The target was a LuxR-family transcriptional regulator from Bacillota, or possibly a single domain of it. The site was a largely helical surface rich in lysine and arginine, with an accessible tryptophan.

Target sequence: MPSGAAPVPFSLPPGVAEKLTPREREVLELMLEWLDDAEIAKRLYISIGTAKTHRWNIYRKLGVSNLRELLAKLGR

Starting antibody Fv: VH: QVQLQQWGAGLLKPSETLSLTCAVYGVSLSDYFWYWIRQPPGKGLEWIGEILDDGETNYNPSLKSRVTISVDTSKNQFSLKLSSVTAADTAVYYCARESTDDDESGFVYIDIWGQGTMVTVSS VL: DIQMTQSPSSLSASVGDRVTITCRASQSIDDLLNWYQQKPGKAPKLLIYAASKLQSGVPSRFSGSGSGTDFTLTISSLQPEDFATYYCQQNLSPPITFGQGTKLEIK

A model of the two together, with the target as the first chain:
Amino acid sequence: MPSGAAPVPFSLPPGVAEKLTPREREVLELMLEWLDDAEIAKRLYISIGTAKTHRWNIYRKLGVSNLRELLAKLGR
Amino acid sequence: QVQLQQWGAGLLKPSETLSLTCAVYGVSLSDYFWYWIRQPPGKGLEWIGEILDDGETNYNPSLKSRVTISVDTSKNQFSLKLSSVTAADTAVYYCARESTDDDESGFVYIDIWGQGTMVTVSS
Amino acid sequence: DIQMTQSPSSLSASVGDRVTITCRASQSIDDLLNWYQQKPGKAPKLLIYAASKLQSGVPSRFSGSGSGTDFTLTISSLQPEDFATYYCQQNLSPPITFGQGTKLEIK
Repeated sequence: MPSGAAPVPFSLPPGVAEKLTPREREVLELMLEWLDDAEIAKRLYISIGTAKTHRWNIYRKLGVSNLRELLAKLGR
Repeated sequence: QVQLQQWGAGLLKPSETLSLTCAVYGVSLSDYFWYWIRQPPGKGLEWIGEILDDGETNYNPSLKSRVTISVDTSKNQFSLKLSSVTAADTAVYYCARESTDDDESGFVYIDIWGQGTMVTVSS
Repeated sequence: DIQMTQSPSSLSASVGDRVTITCRASQSIDDLLNWYQQKPGKAPKLLIYAASKLQSGVPSRFSGSGSGTDFTLTISSLQPEDFATYYCQQNLSPPITFGQGTKLEIK
């Protein structure tokens, strides 16, 4: 995603939302808008460490290792 | 109260497969990652890997080629297999639960451990 | 992989002493560090998570501090039951790694 692009609304595929906590779903949506951990932390009023933890939990729950693999799993 | 009880053979010959089982009481396997961790005698802790109740796994790269972690949701149990053991695999093996402070924080830690199983690989 | 190095490897102290154990990460792990206590023949027990947060049921004489790469576990007034080995553990990225341990002996 180009820097500075407007956020694109996104709904999660069936089955993915059920694996994630409500906060993890919020973090995932921001990840798909290309926000880094610092930007996610600012948007959600959490620490950068907390944002990194949510990213890691999302990856582990969905069996992926990075954003590119995540996008592929979500059909993006 | 949540408890983990583990069992399996404690004495193996080289090249055999280590097989351990951990039963979970007081909580469903759902919503948690479940770990296997080992500790060679007199040494520190080594994370072997983790599993989620849907079968998703992550393994320590140092062991990945020999490790299989599995779950049996009908029995509320998870298991470890480590193939082709050698004396270097002699250790106490623990099952453990990863937990979190709350949804908002996302901080994770290991809050509950099994009693440990000493596994000795003889020569 | 993130390496965790503890210092010292062992120490002896008297009841009532203030004890400090340090842990250094090979790269910044922010505040994603946990401390565990392990007594002989027993599984480890969580003391501190997120560098400084005390787990429920853990005595207030235990405290943690630090962020980034350098972390400290402090026991403010050592008790006989604090004889144990202490481990730090990072949870920023897999593989999850532990420090090599610090053995605390009570004189």

Residues were numbered sequentially along each chain. HC and LC mark the antibody's heavy and light chains. All structures and effects on binding came from a structure prediction model and are plausible estimates, not measurements.

## Mutant 1: HC E56->W and HC E98->W

These glutamates formed salt bridges with target K73 and R60, respectively. The double mutant scored far below the starting design, which remained the incumbent. The model could not place it reliably on the target. Lost charge or added bulk may have been responsible, but neither substitution could be singled out.

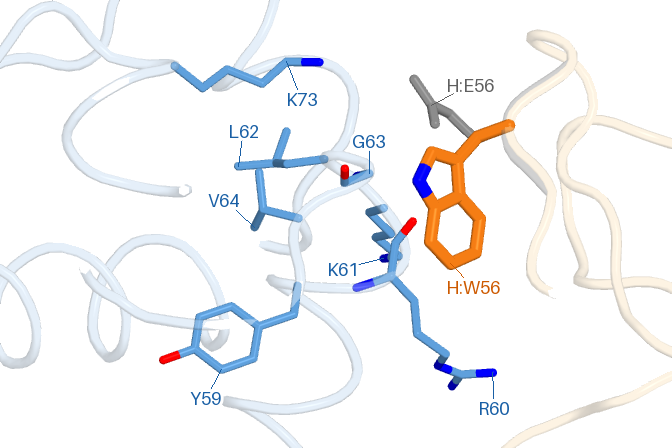
HC E56->W overlaid on the earlier pose near target R60, G63 and K73, with the old side chain gray, the new one orange and target residues blue. Dashes in these pictures mark polar contacts in a single prediction; some don't hold up in repeat predictions, and the text doesn't count them.

## Mutant 2: HC L52->W

This CDR-H2 leucine rested against target K61. With tryptophan, the mutant scored level with the incumbent and was not kept. The larger ring still met K61, apparently adding little.

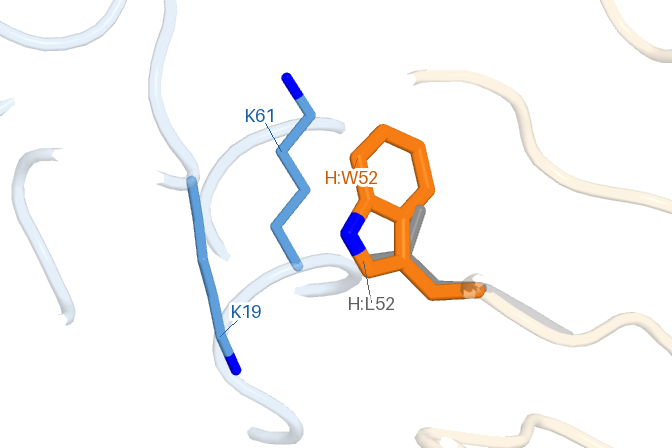
HC L52->W beside target K19 and K61.

## Mutant 3: HC Y35->W

The CDR-H1 tyrosine only grazed target R60. The predicted effect was neutral, and tyrosine stayed. Tryptophan found no consistent partner, suggesting a peripheral position, although LC L32 now met target G49.

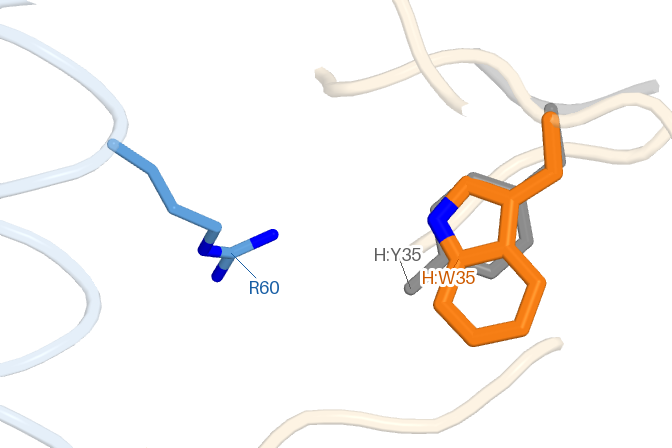
HC Y35->W near target R60.

## Mutant 4: HC L52->W and LC S93->E

The leucine contacted target K61, while the CDR-L3 serine had no regular partner. The pair was expected to be a stronger binder and became the incumbent. HC W52 lay against target K19 and K61, LC E93 met target W56, and LC L92 gained a backbone hydrogen bond to that tryptophan. Since HC L52->W alone had been neutral, the gain probably required LC E93, by itself or in combination.

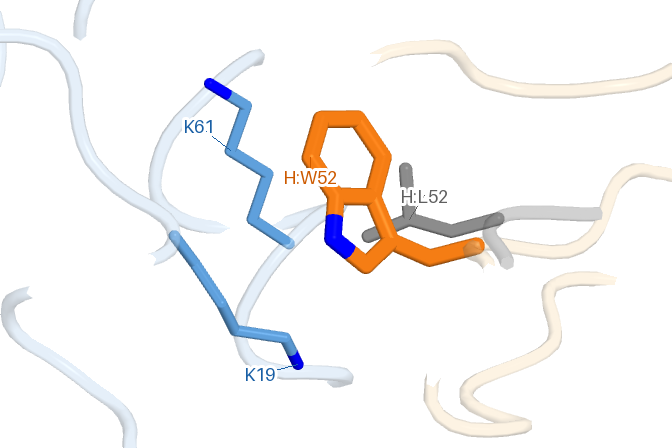
HC L52->W with target K19 and K61.

## Mutant 5: HC W52->Y

The newly adopted tryptophan spanned target K19 and K61. Tyrosine scored below it and was dropped. It kept the K61 contact and hydrogen-bonded to the K19 backbone, but HC E56 lost target G63 and HC G106 lost its bond to target N57. The polar ring may have seated the loops differently.

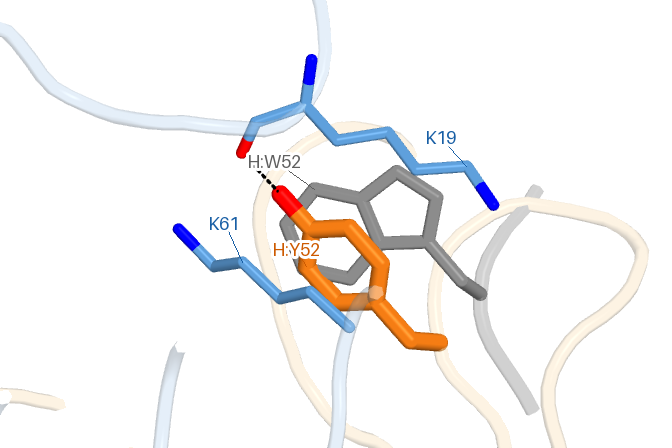
HC W52->Y beside target K19 and K61.

## Mutant 6: HC F107->H

This CDR-H3 phenylalanine lightly brushed target T50 and T53. The predicted effect was positive, and histidine was carried forward. It only skimmed T53, and LC L92 lost its backbone bond to target W56, so the contacts did not explain the gain.

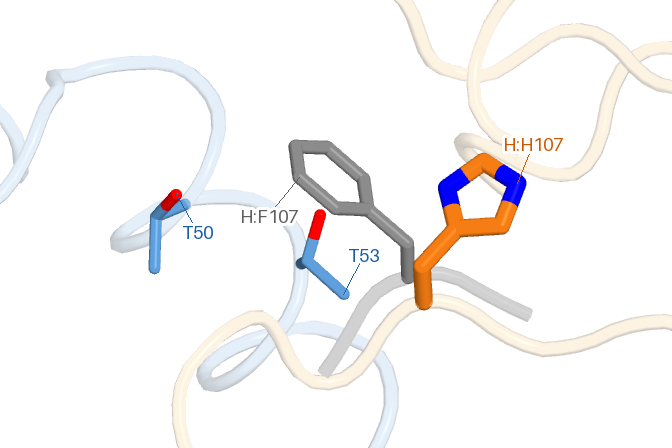
HC F107->H near target T50 and T53.

## Mutant 7: HC N58->Y and LC L92->W

The asparagine hydrogen-bonded to the backbone of target R60, and the leucine leaned on target K52. By the model, this mutant was far less likely to bind, and it was discarded. HC Y58 kept the bond and lay against target W56 and R60, while LC W92 met target G49 and K52. Despite new contacts around G49, LC D30 lost its salt bridge to K52, LC E93 left W56, and HC G106 lost its bond to target N57. Either larger ring could have displaced its neighbors.

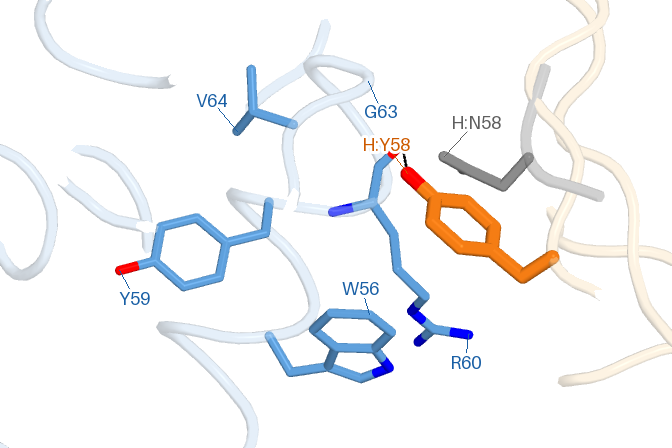
HC N58->Y among target W56, Y59 and R60.

## Mutant 8: HC N58->Y

Here only the CDR-H2 asparagine, bonded to the target R60 backbone, was replaced. The mutant scored far below the incumbent, so this substitution sufficed for a large loss. Tyrosine contacted target W56 and R60 and bonded to the Y59 and R60 backbone. However, HC G106, LC E93 and LC P94 lost target N57, W56 and R60, respectively, suggesting that the ring crowded an already close fit.

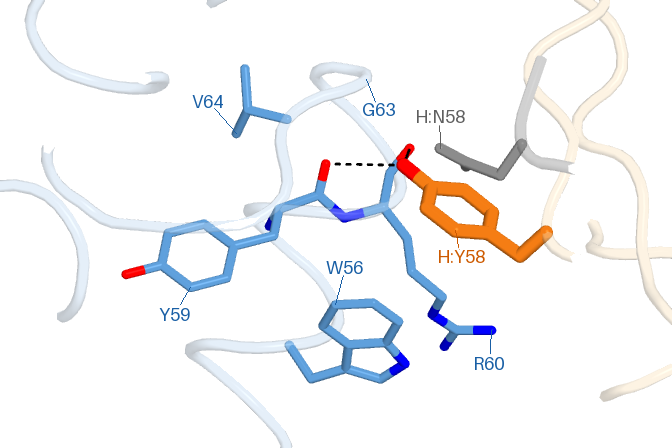
HC N58->Y with target W56, Y59 and R60.

## Mutant 9: HC S105->W

This CDR-H3 serine made glancing contact with target T50, T53 and H54. The predicted effect was strongly negative, and serine stayed. Tryptophan merely grazed T50 and H54, while HC G106 lost target N57 and LC P94 lost target R60. The loop probably could not accommodate the bulk without shifting.

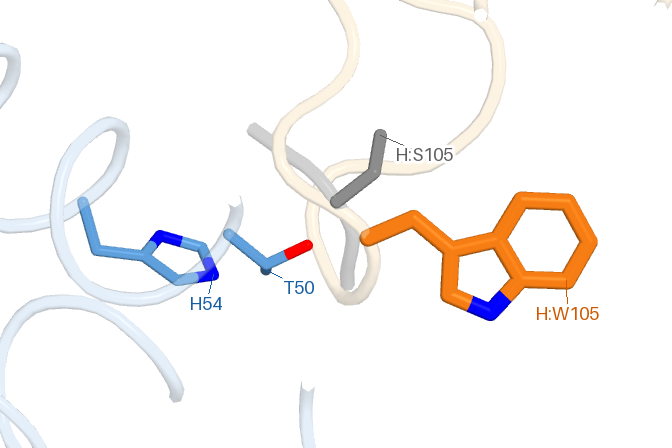
HC S105->W near target T50 and H54.

## Mutant 10: HC D103->T

The CDR-H3 aspartate sat against target T21. Threonine scored about the same and was not adopted. It preserved that contact, so the charge appeared dispensable.

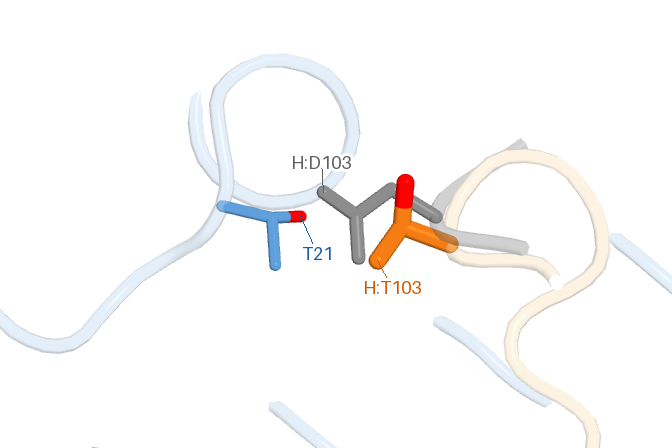
HC D103->T beside target T21.

## Mutant 11: HC E104->D

The glutamate formed a salt bridge with target R23 and a backbone hydrogen bond to target H54. Predicted binding was essentially unchanged, and the incumbent stood. The shorter aspartate kept only the backbone bond, suggesting that the salt bridge contributed little.

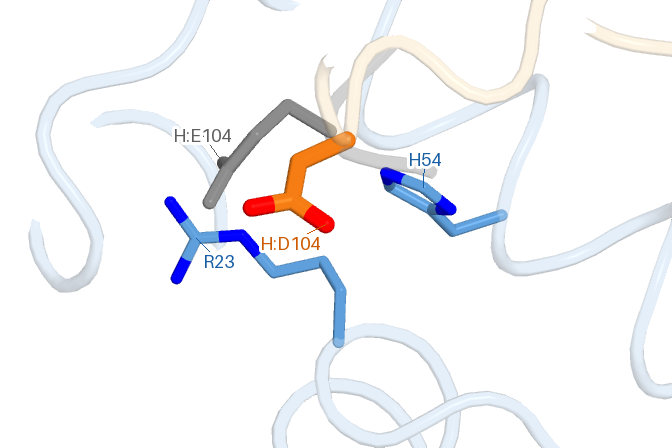
HC E104->D with target R23 and H54.

## Mutant 12: HC G106->L

This glycine's backbone hydrogen-bonded to target N57. The mutant was expected to be a much weaker binder and was set aside. Leucine met target T53 and H54, but HC E104 lost its bond to H54, and LC E93 and LC P94 lost target W56 and R60. Having no side chain probably let glycine bring CDR-H3 close to the helix.

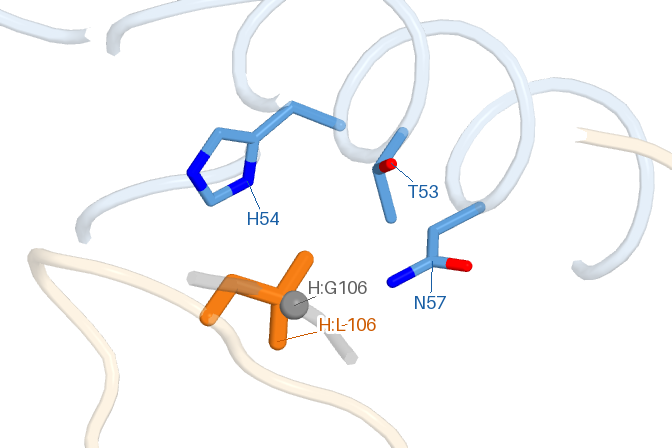
HC G106->L beside target T53, H54 and N57.

## Mutant 13: HC E98->D

This CDR-H3 glutamate paired with target R60. Aspartate scored far below it and was rejected. The salt bridge survived, but HC E104, LC E93 and LC P94 lost target R23, W56 and R60, respectively. Reaching the arginine with a shorter side chain may have pulled the interface out of register.

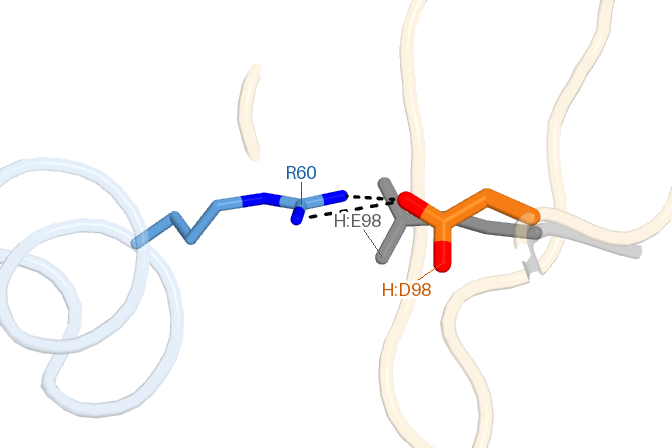
HC E98->D facing target R60.

## Mutant 14: HC E56->G

In the incumbent, this glutamate lay against target L62 and G63 and paired with K73. By the model, glycine made binding far less likely, and it was not kept. It had no lasting target contact, HC N58 and HC G106 lost their hydrogen bonds, and target K52 switched its salt bridge from LC D30 to LC E93. Removing the side chain altogether may have loosened CDR-H2.

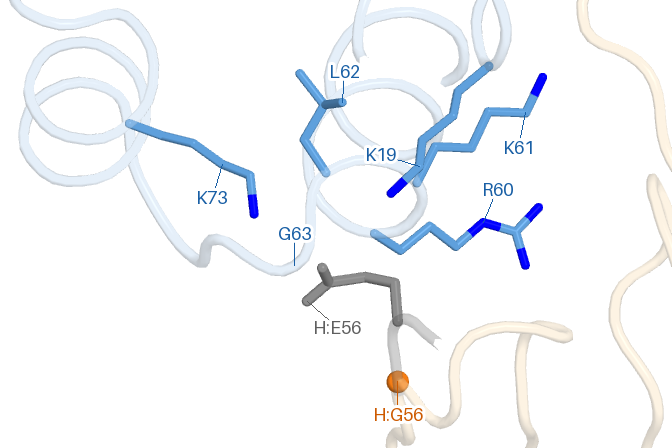
HC E56->G near target L62, G63 and K73.

## Mutant 15: HC Y35->L

The tyrosine lay just within reach of target R60. Leucine scored on a par with the incumbent, which was retained. Like tryptophan, it made no persistent contact, again suggesting a minor role for this position.

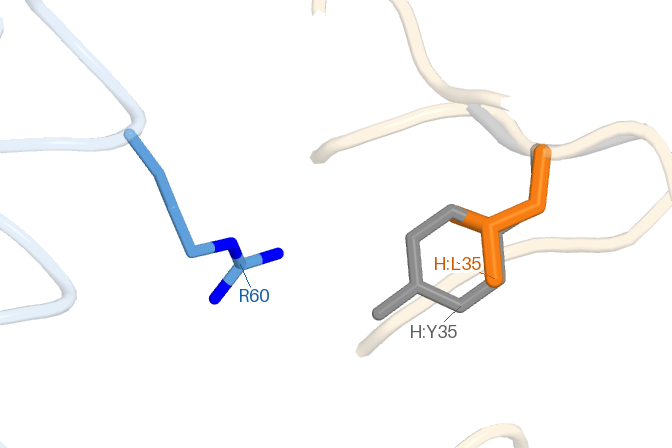
HC Y35->L near target R60.

## Mutant 16: HC E56->T

The glutamate contacting target L62, G63 and K73 was changed to threonine. This mutant scored above the incumbent and replaced it. Threonine gave up those contacts, including the salt bridge, and hydrogen-bonded to target K19. A short, branched polar side chain may have supported the loop, as glycine could not, while engaging a lysine already held by its neighbors.

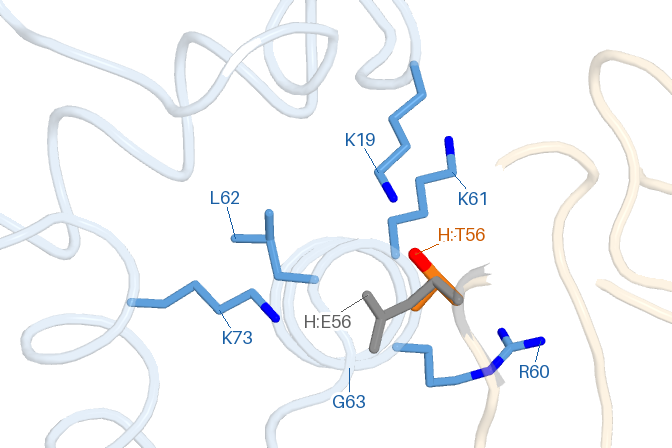
HC E56->T with target K19, L62, G63 and K73.

## The resulting design

The best design was mutant 16, carrying HC L52->W, HC E56->T, HC F107->H and LC S93->E. It scored far above the start, and its interface was predicted with confidence.

Final sequence: VH: QVQLQQWGAGLLKPSETLSLTCAVYGVSLSDYFWYWIRQPPGKGLEWIGEIWDDGTTNYNPSLKSRVTISVDTSKNQFSLKLSSVTAADTAVYYCARESTDDDESGHVYIDIWGQGTMVTVSS VL: DIQMTQSPSSLSASVGDRVTITCRASQSIDDLLNWYQQKPGKAPKLLIYAASKLQSGVPSRFSGSGSGTDFTLTISSLQPEDFATYYCQQNLEPPITFGQGTKLEIK

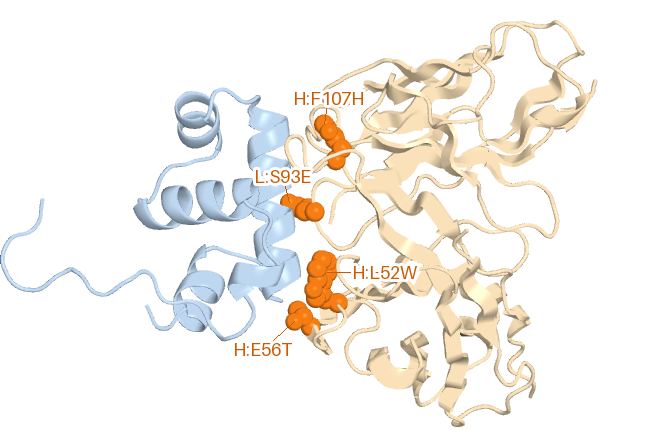
The final complex, with the target pale blue, the binder pale orange and side chains that differ from the start as orange spheres.

The predictions favored a binder that surrounded the target's basic residues with acids and aromatic rings. Target R60 paired with HC E50 and HC E98, the latter needing glutamate's length, and HC F33 covered R60 and K61. Target K19 was held by HC W52, HC D54 and a small polar residue at HC 56, where threonine did best. LC D30 and LC L92 engaged target K52, while LC E93 and LC P94 lay against target W56. Histidine was preferred at HC 107 for unclear reasons, and HC 35, 103 and 104 tolerated the substitutions tried.

The model disfavored bulky replacements for HC N58, HC S105 and HC G106, as well as tyrosine at HC 52 and glycine at HC 56. New local contacts tended not to pay when they cost the HC G106 backbone bond to target N57 or the fit of CDR-L3 against target W56 and R60.